# Designing a nanobody against a bacterial DUF1905 domain-containing protein

Target sequence: MKEPGINYQFSAKVCHHSSSPEMPGWMLVLLPKKLSFEIRKLFKELEEGWGRMKVIAQIGKSEWRTAIWFDTKQGTYLLPIKAEIRKKEQIVKDQVVNIVIMINI

Starting nanobody: QVQLQESGGGLVQAGGSLRLSCAASGRGFLIPNMGWYRQAPGKERELVATIGILGSTDYADSVRGRFTIARDNAKNTVYLQMNSLNPEDTAVYYCNAQAISDSDDDAYDYWGQGTQVTVSS

Predicted complex (target, then binder):
Amino acid sequence: MKEPGINYQFSAKVCHHSSSPEMPGWMLVLLPKKLSFEIRKLFKELEEGWGRMKVIAQIGKSEWRTAIWFDTKQGTYLLPIKAEIRKKEQIVKDQVVNIVIMINI
Amino acid sequence: QVQLQESGGGLVQAGGSLRLSCAASGRGFLIPNMGWYRQAPGKERELVATIGILGSTDYADSVRGRFTIARDNAKNTVYLQMNSLNPEDTAVYYCNAQAISDSDDDAYDYWGQGTQVTVSS
Repeated sequence: MKEPGINYQFSAKVCHHSSSPEMPGWMLVLLPKKLSFEIRKLFKELEEGWGRMKVIAQIGKSEWRTAIWFDTKQGTYLLPIKAEIRKKEQIVKDQVVNIVIMINI
Repeated sequence: QVQLQESGGGLVQAGGSLRLSCAASGRGFLIPNMGWYRQAPGKERELVATIGILGSTDYADSVRGRFTIARDNAKNTVYLQMNSLNPEDTAVYYCNAQAISDSDDDAYDYWGQGTQVTVSS
């Protein structure tokens, strides 16, 4: 069992990102801008490479290990939502979902 | 797994240009971040440039203004245009991809085999 971290709860619209008609796209959310700056200010030392931060994410009853990536152009972290989670939680494009992320200090 | 294939290295005279390419292949991955690192003999590997899936870029100070990173998301390919090369740019250049998979819970770093860039006077 992992130690409790700091939890952040937010709502975000699920966006579809597709690069090619032959490749299935991915769904992701952007964290709110204010929350993204707060997280980065507090936890920048945990970032790996150029903006990756490992997190535990939760939507509905599903919880999974993943990461968020800071995008300097958007001023936000992005969170990918993998297909298994989208299937279990019946997540579709343009849906607004409630998300918890846990950052393990 | 993601496999990274680099190309475009070689020998070039000082003041010249090279364009490196790195194509990522695999199924079920999103690659939020790609970039280039380099390692000269006897030195540690250092970041050169990075580009995010939404187009954000950053550069090491030593290459800013001379190198340009670009990304073709449709091909999962990253490019490094290197202009005004000098002998201090001589190194093995490695492609890096930060990926996340539908099949695994963890984010992963993937590295290419490296491509040699040699800048002669």

The site spanned strands and loops of the target, combining three tryptophans (Trp26, Trp50 and Trp69) with charged residues such as Arg52, Arg65, Asp71 and Lys82. The nanobody's CDR1 lay near target Trp26, CDR2 near target Asp71, and CDR3 between target Arg52 and Lys82. Numbering is sequential along each chain, not by an antibody scheme, and every edit is to the nanobody. All structures and effects described here are model predictions, unverified by experiment.

1. Phe29 to Met, Leu30 to Ile, Gly55 to Gln and Asp106 to His together lowered predicted affinity. In CDR1, position 29 lost its backbone hydrogen bond to target Trp26, and Ile30 kept that tryptophan but no longer reached target Pro80. Neither Gln55 in CDR2 nor His106 in CDR3 found a stable partner, and the starting design was kept.

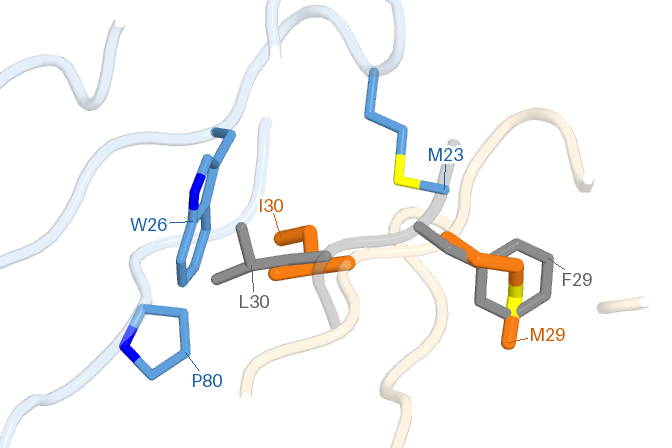
Leu30 to Ile and Phe29 to Met near target Met23, Trp26 and Pro80, with old side chains gray, new ones orange and target residues blue. Throughout, dashed lines are the polar contacts of just the one model drawn; only those that persist from model to model count as bonds in the text.

2. With Phe29 to Ser and Asn33 to Trp, both in CDR1, predicted affinity fell. The new indole lay against target Trp50 and Trp69, which the asparagine had only grazed, but Ser29 lacked the backbone hydrogen bond to target Trp26. The added aromatic packing was apparently not enough in this setting.

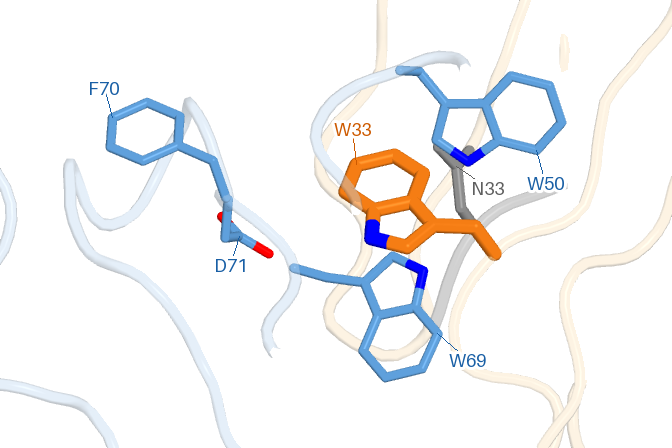
Asn33 to Trp beside target Trp50 and Trp69.

3. Pro32 to Phe, Asn33 to Arg, Gln98 to Arg and Ala107 to Glu were expected to reduce affinity greatly. All four original residues, from CDR1 and CDR3, sat around target Trp69, and the candidate could not be placed reliably. Crowding there, or repulsion between the new Arg98 and target Arg52, may have contributed.

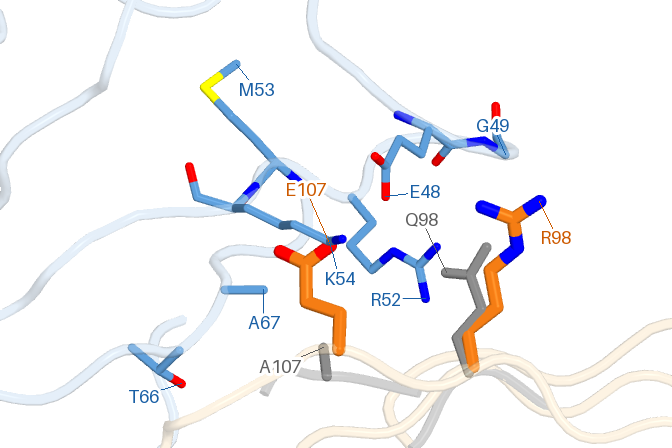
Ala107 to Glu and Gln98 to Arg, laid onto the earlier design's pose, near target Arg52 and Lys54.

4. Predicted affinity fell with Asn33 to Trp and Gln98 to Glu. In CDR3, Glu98 kept glutamine's hydrogen bond to target Trp69 and added a salt bridge to target Arg52, and both new residues bonded to the backbone of target Trp50. Nanobody Ile100 lost its packing on target Trp26, but these mostly favorable contacts do not readily explain the result.

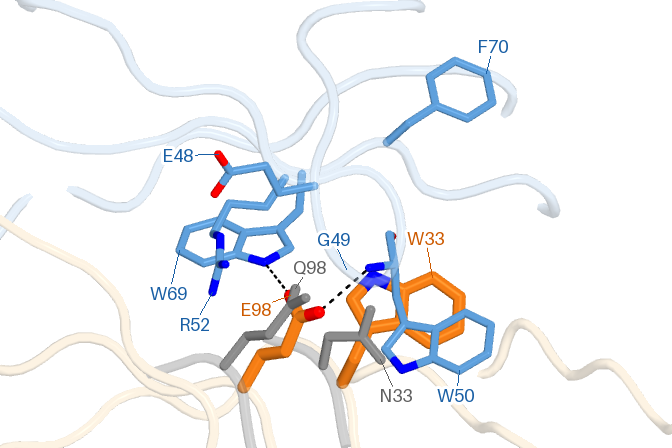
Gln98 to Glu and Asn33 to Trp among target Trp50, Arg52 and Trp69.

5. Gly55 to Asn, Asp102 to Asn, Asp106 to Glu and Asp109 to Asn caused a steep fall in predicted affinity, with no dependable binding geometry. In CDR3, Asp109 had paired with target Arg52, and Asp102 had bonded to the backbone of target Ala83. Amides preserve shape but remove charge, which may matter near the target's basic residues.

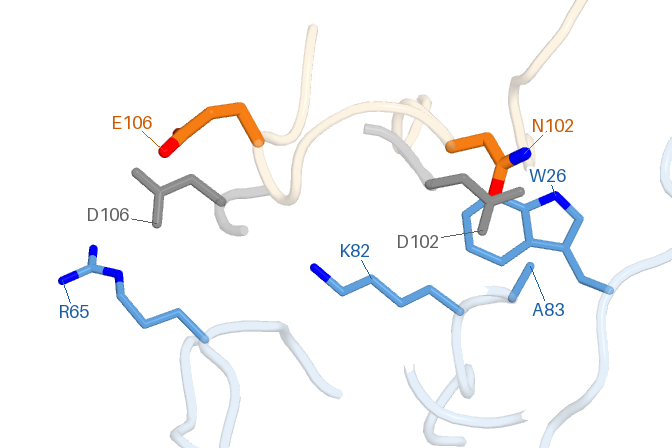
Asp102 to Asn and Asp106 to Glu near target Trp26, Arg65, Lys82 and Ala83.

6. With Thr50 to Met and Gln98 to Glu, predicted affinity rose. Met50 in CDR2 rested on target Trp50, as threonine had, but offered a longer nonpolar side chain. Glu98 again gained the salt bridge to target Arg52 and the bond to the Trp50 backbone, while nanobody Tyr108 gained packing on target Arg52 and Lys54. Since candidate 4 also carried Glu98, the accompanying edit evidently mattered. This became the best design so far.

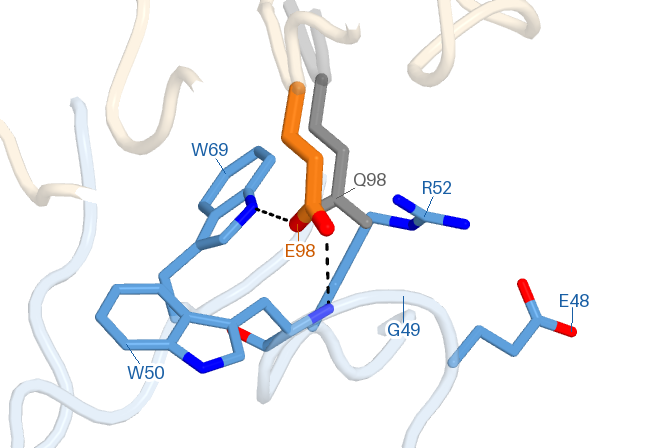
Gln98 to Glu beside target Gly49, Trp50, Arg52 and Trp69.

7. Glu98 to Leu and Ser101 to Ile, both in CDR3, sharply lowered predicted affinity, and no reliable complex emerged. Leucine cannot reproduce glutamate's polar bonds to target Trp50, Arg52 and Trp69. That seems the likelier cause, since nanobody Ser101 had only brushed target Lys82, although the edits were not separated.

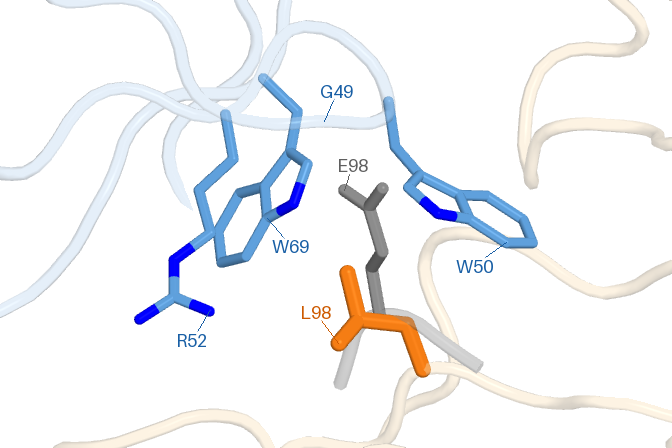
Glu98 to Leu with target Trp50, Arg52 and Trp69.

8. Ser56 to Arg and Tyr108 to Leu were expected to reduce affinity. The small CDR2 serine had hydrogen-bonded to target Asp71 and the Lys73 backbone; the long arginine bonded instead to target Trp50, Phe70 and Thr72. In CDR3, Leu108 kept target Arg52 and Lys54 but lost the ring's packing on target Thr66, Ala67 and Trp69.

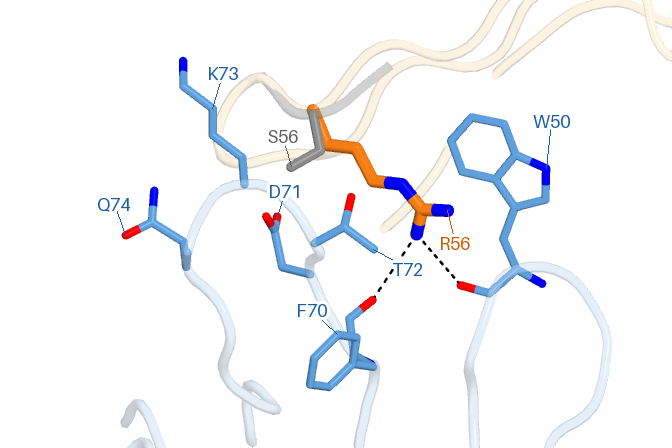
Ser56 to Arg near target Trp50, Phe70, Asp71, Thr72 and Lys73.

9. Predicted affinity fell markedly with Ile53 to Ser and Ser101 to Glu. Ile53 in CDR2 had packed against target His17, which the smaller, polar serine scarcely reached. Glu101 in CDR3 formed no salt bridge with target Lys82, so the candidate may have traded useful packing for an unpaired charge.

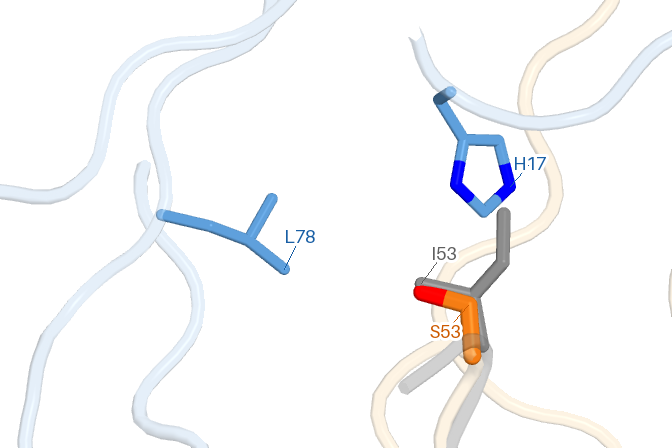
Ile53 to Ser beside target His17 and Leu78.

10. Leu30 to Gly, Ser56 to Val, Glu98 to Ser and Tyr108 to Trp brought a large drop in predicted affinity and left the nanobody's placement uncertain. The edits removed CDR1 packing on target Trp26, the CDR2 hydroxyl by target Asp71 and the CDR3 charge facing target Arg52, while enlarging the ring at 108. No single cause could be identified.

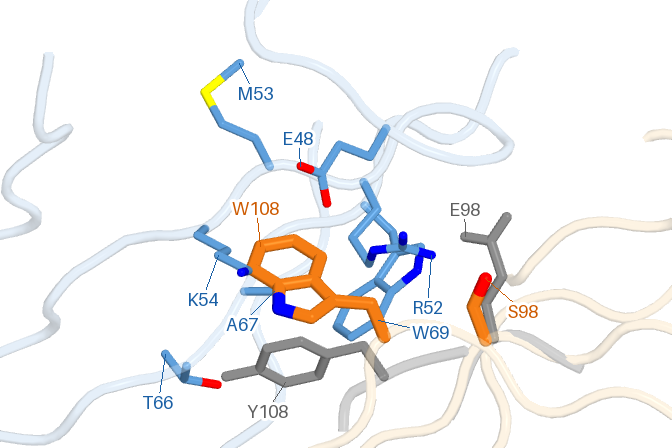
Tyr108 to Trp and Glu98 to Ser, laid onto the earlier design's pose, near target Arg52, Lys54 and Trp69.

11. Tyr108 to Leu and Asp109 to Thr lowered predicted affinity. Leu108 retained none of tyrosine's broad contact with the target, and neutral Thr109 could not replace the salt bridge to target Arg52. This end of CDR3 appeared to benefit from a broad ring, a negative charge or both.

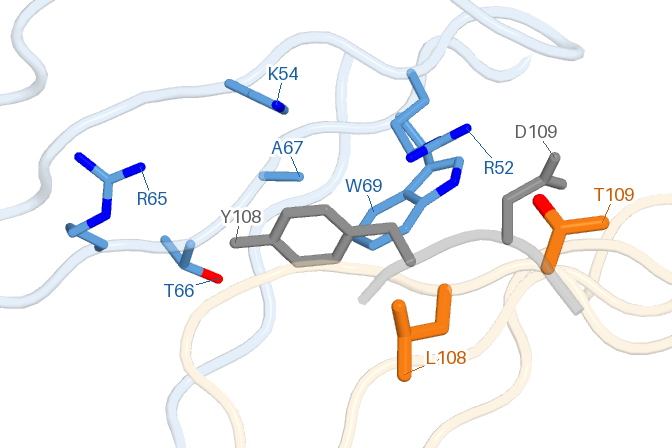
Tyr108 to Leu and Asp109 to Thr near target Arg52, Lys54 and Trp69.

12. Leu30 to Met and Pro32 to Arg were expected to reduce affinity severely. These CDR1 residues had covered target Trp26, Pro80, Trp69 and Leu78. A long, charged arginine probably suited that nonpolar patch poorly, though the modelled complex was too uncertain to show it.

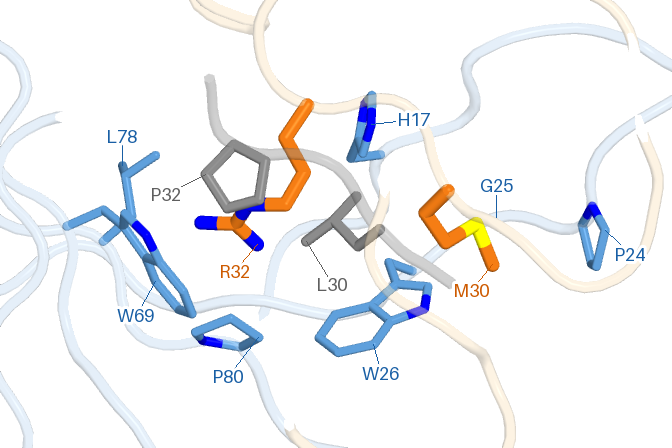
Pro32 to Arg and Leu30 to Met with target Trp26, Trp69, Leu78 and Pro80.

13. With Gly28 to Leu, Asp58 to Gln, Glu98 to Leu and Asp109 to Gly, predicted affinity fell steeply, and the candidate had no trustworthy placement. Gly28 in CDR1 had been peripheral, whereas Asp58 in CDR2 had bonded to target Trp50. Removing both CDR3 partners of target Arg52 was a plausible cause.

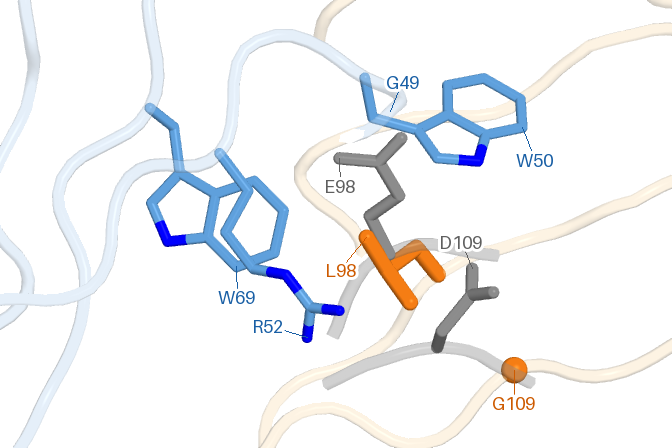
Glu98 to Leu and Asp109 to Gly near target Trp50, Arg52 and Trp69.

14. Gly28 to Tyr and Pro32 to Ile, both in CDR1, were expected to enhance affinity. Tyr28, like glycine, only skimmed target Met23 and Trp26, and Ile32 kept proline's packing on target Trp69 but not on Leu78. The contacts do not explain the gain; replacing proline may have relaxed the loop while keeping it nonpolar. Both edits entered the best design so far.

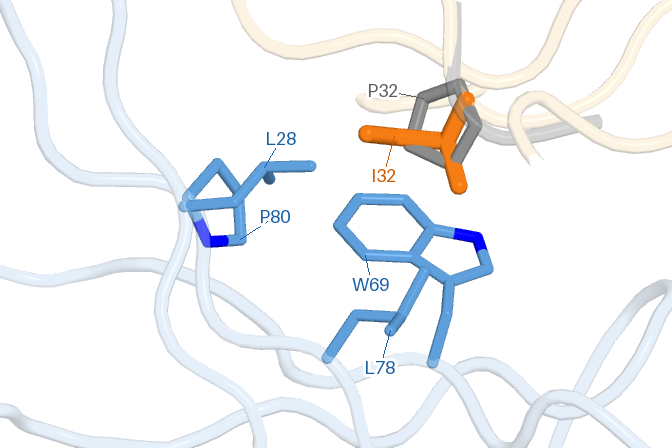
Pro32 to Ile among target Leu28, Trp69, Leu78 and Pro80.

15. Predicted affinity rose with Tyr28 to Gly, Phe29 to Ser, Asn33 to Trp and Asp58 to Lys. In CDR1, Trp33 preserved asparagine's packing and backbone hydrogen bond at target Trp50, Ser29 gave up contacts with target Met23 and Trp26, and position 28 stayed peripheral. Lys58 in CDR2 lay against target Trp50, which the aspartate by then no longer contacted. The edits at 29 and 33 had lowered predicted affinity in candidate 2, so either their effect depended on context or the other edits outweighed it. All four were carried into the best design so far.

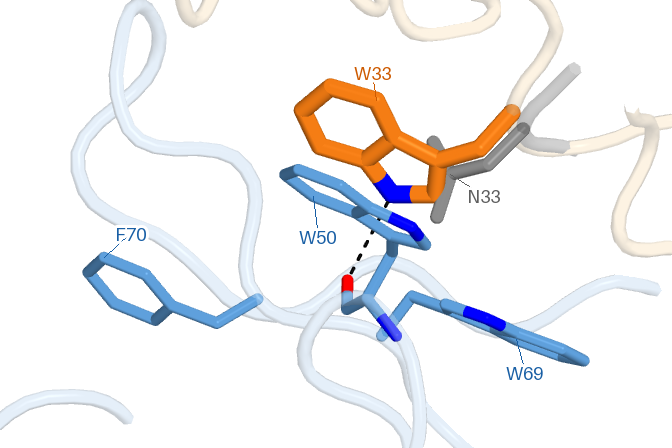
Asn33 to Trp with target Trp50, Trp69 and Phe70.

16. Asp105 to Gly and Ala107 to Pro, both in CDR3, lowered predicted affinity. Proline extended alanine's packing to target Lys54 and Ala67, but glycine surrendered the salt bridge to target Lys82 and the packing on Arg65. The lost charge pair, or altered loop flexibility, may have outweighed the extra contact.

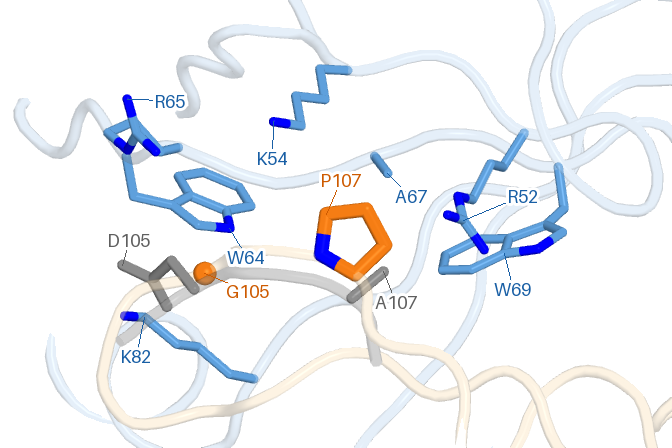
Ala107 to Pro and Asp105 to Gly near target Arg52, Arg65, Trp69 and Lys82.

17. Gly28 to Pro, Trp33 to Leu, Ser56 to Gly and Glu98 to Tyr were expected to reduce affinity greatly, and no convincing arrangement was found. The candidate lacked the indole beside target Trp50, the hydroxyl by target Asp71 and the acid facing target Arg52. Any of these losses, or a stiffer CDR1, could have contributed.

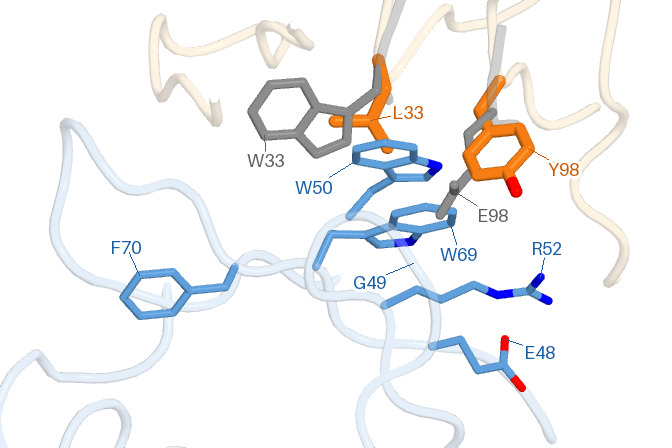
Glu98 to Tyr and Trp33 to Leu, laid onto the earlier design's pose, near target Trp50, Arg52 and Trp69.

18. With Ser56 to Asp and Asp105 to Lys, predicted affinity fell sharply and the nanobody shifted on the target. Asp56 put a negative charge beside target Asp71, formerly serine's hydrogen-bond partner, and Lys105 lost the salt bridge to target Lys82. Both edits appeared to oppose the local charge pattern.

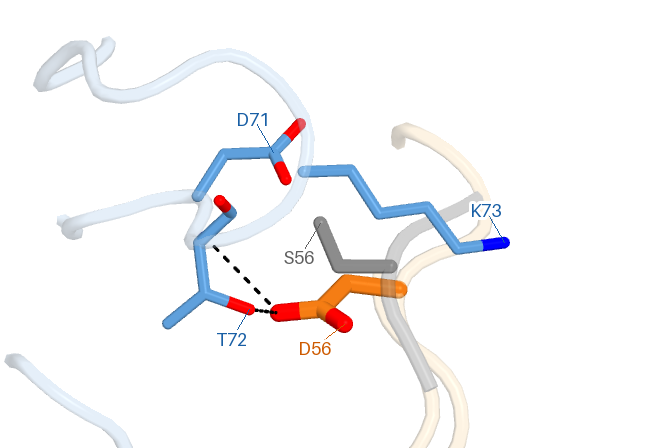
Ser56 to Asp beside target Asp71, Thr72 and Lys73.

19. Gly28 to Asp and Leu30 to Phe produced a large fall in predicted affinity. In CDR1, Asp28 remained marginal, while Phe30 kept target Trp26 and added target Leu28 and Pro80. However, CDR3 lost packing on target Arg52, Arg65 and Lys82, suggesting that a change in one loop disturbed the fit of another.

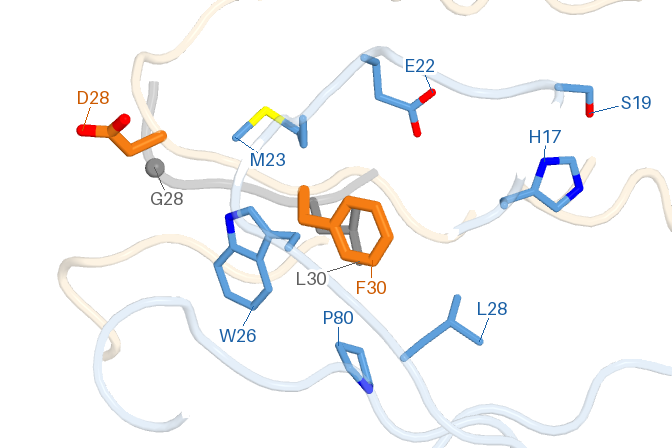
Leu30 to Phe and Gly28 to Asp near target Trp26, Leu28 and Pro80.

Candidate 15 was the best design overall, with predicted affinity far above that of the start. Its net edits were Phe29 to Ser, Pro32 to Ile, Asn33 to Trp, Thr50 to Met, Asp58 to Lys and Gln98 to Glu.

Final nanobody: QVQLQESGGGLVQAGGSLRLSCAASGRGSLIIWMGWYRQAPGKERELVAMIGILGSTKYADSVRGRFTIARDNAKNTVYLQMNSLNPEDTAVYYCNAEAISDSDDDAYDYWGQGTQVTVSS

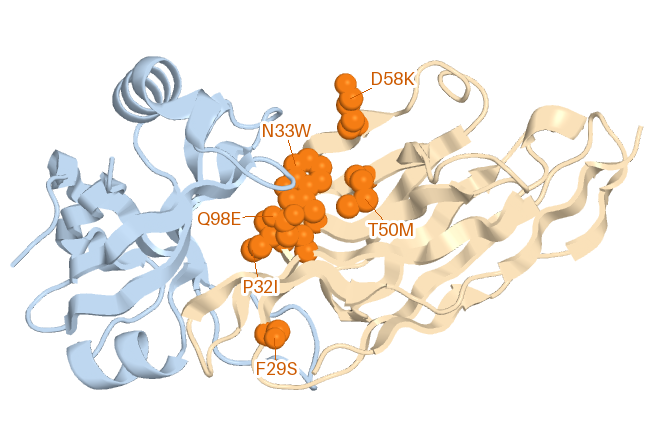
The final complex, with the target pale blue, the nanobody pale orange and side chains that differ from the start as orange spheres.

Because edits always came in groups, the preferences of single positions remain inferences. The predictions favored an acidic CDR3, with Glu98 facing target Arg52, Asp105 facing target Lys82, and Asp109 retained. They also favored surrounding target Trp50 with large side chains, here nanobody Trp33, Met50 and Lys58, supported by framework Tyr37 and Leu47. Medium-sized aliphatic residues at nanobody positions 30, 32, 53 and 100 suited the surface formed by target His17, Trp26, Trp69 and Leu78, and a small hydrogen-bond donor, nanobody Ser56, suited target Asp71.

The predictions disfavored candidates that replaced Glu98 or Tyr108, stripped negative charge from CDR3, set an acid beside target Asp71, shrank Ile53, or put bulky aromatic residues at 30 or 32 or arginine at 32. Additional contacts alone did not ensure higher predicted affinity, so each local gain was best judged against the fit of all three loops.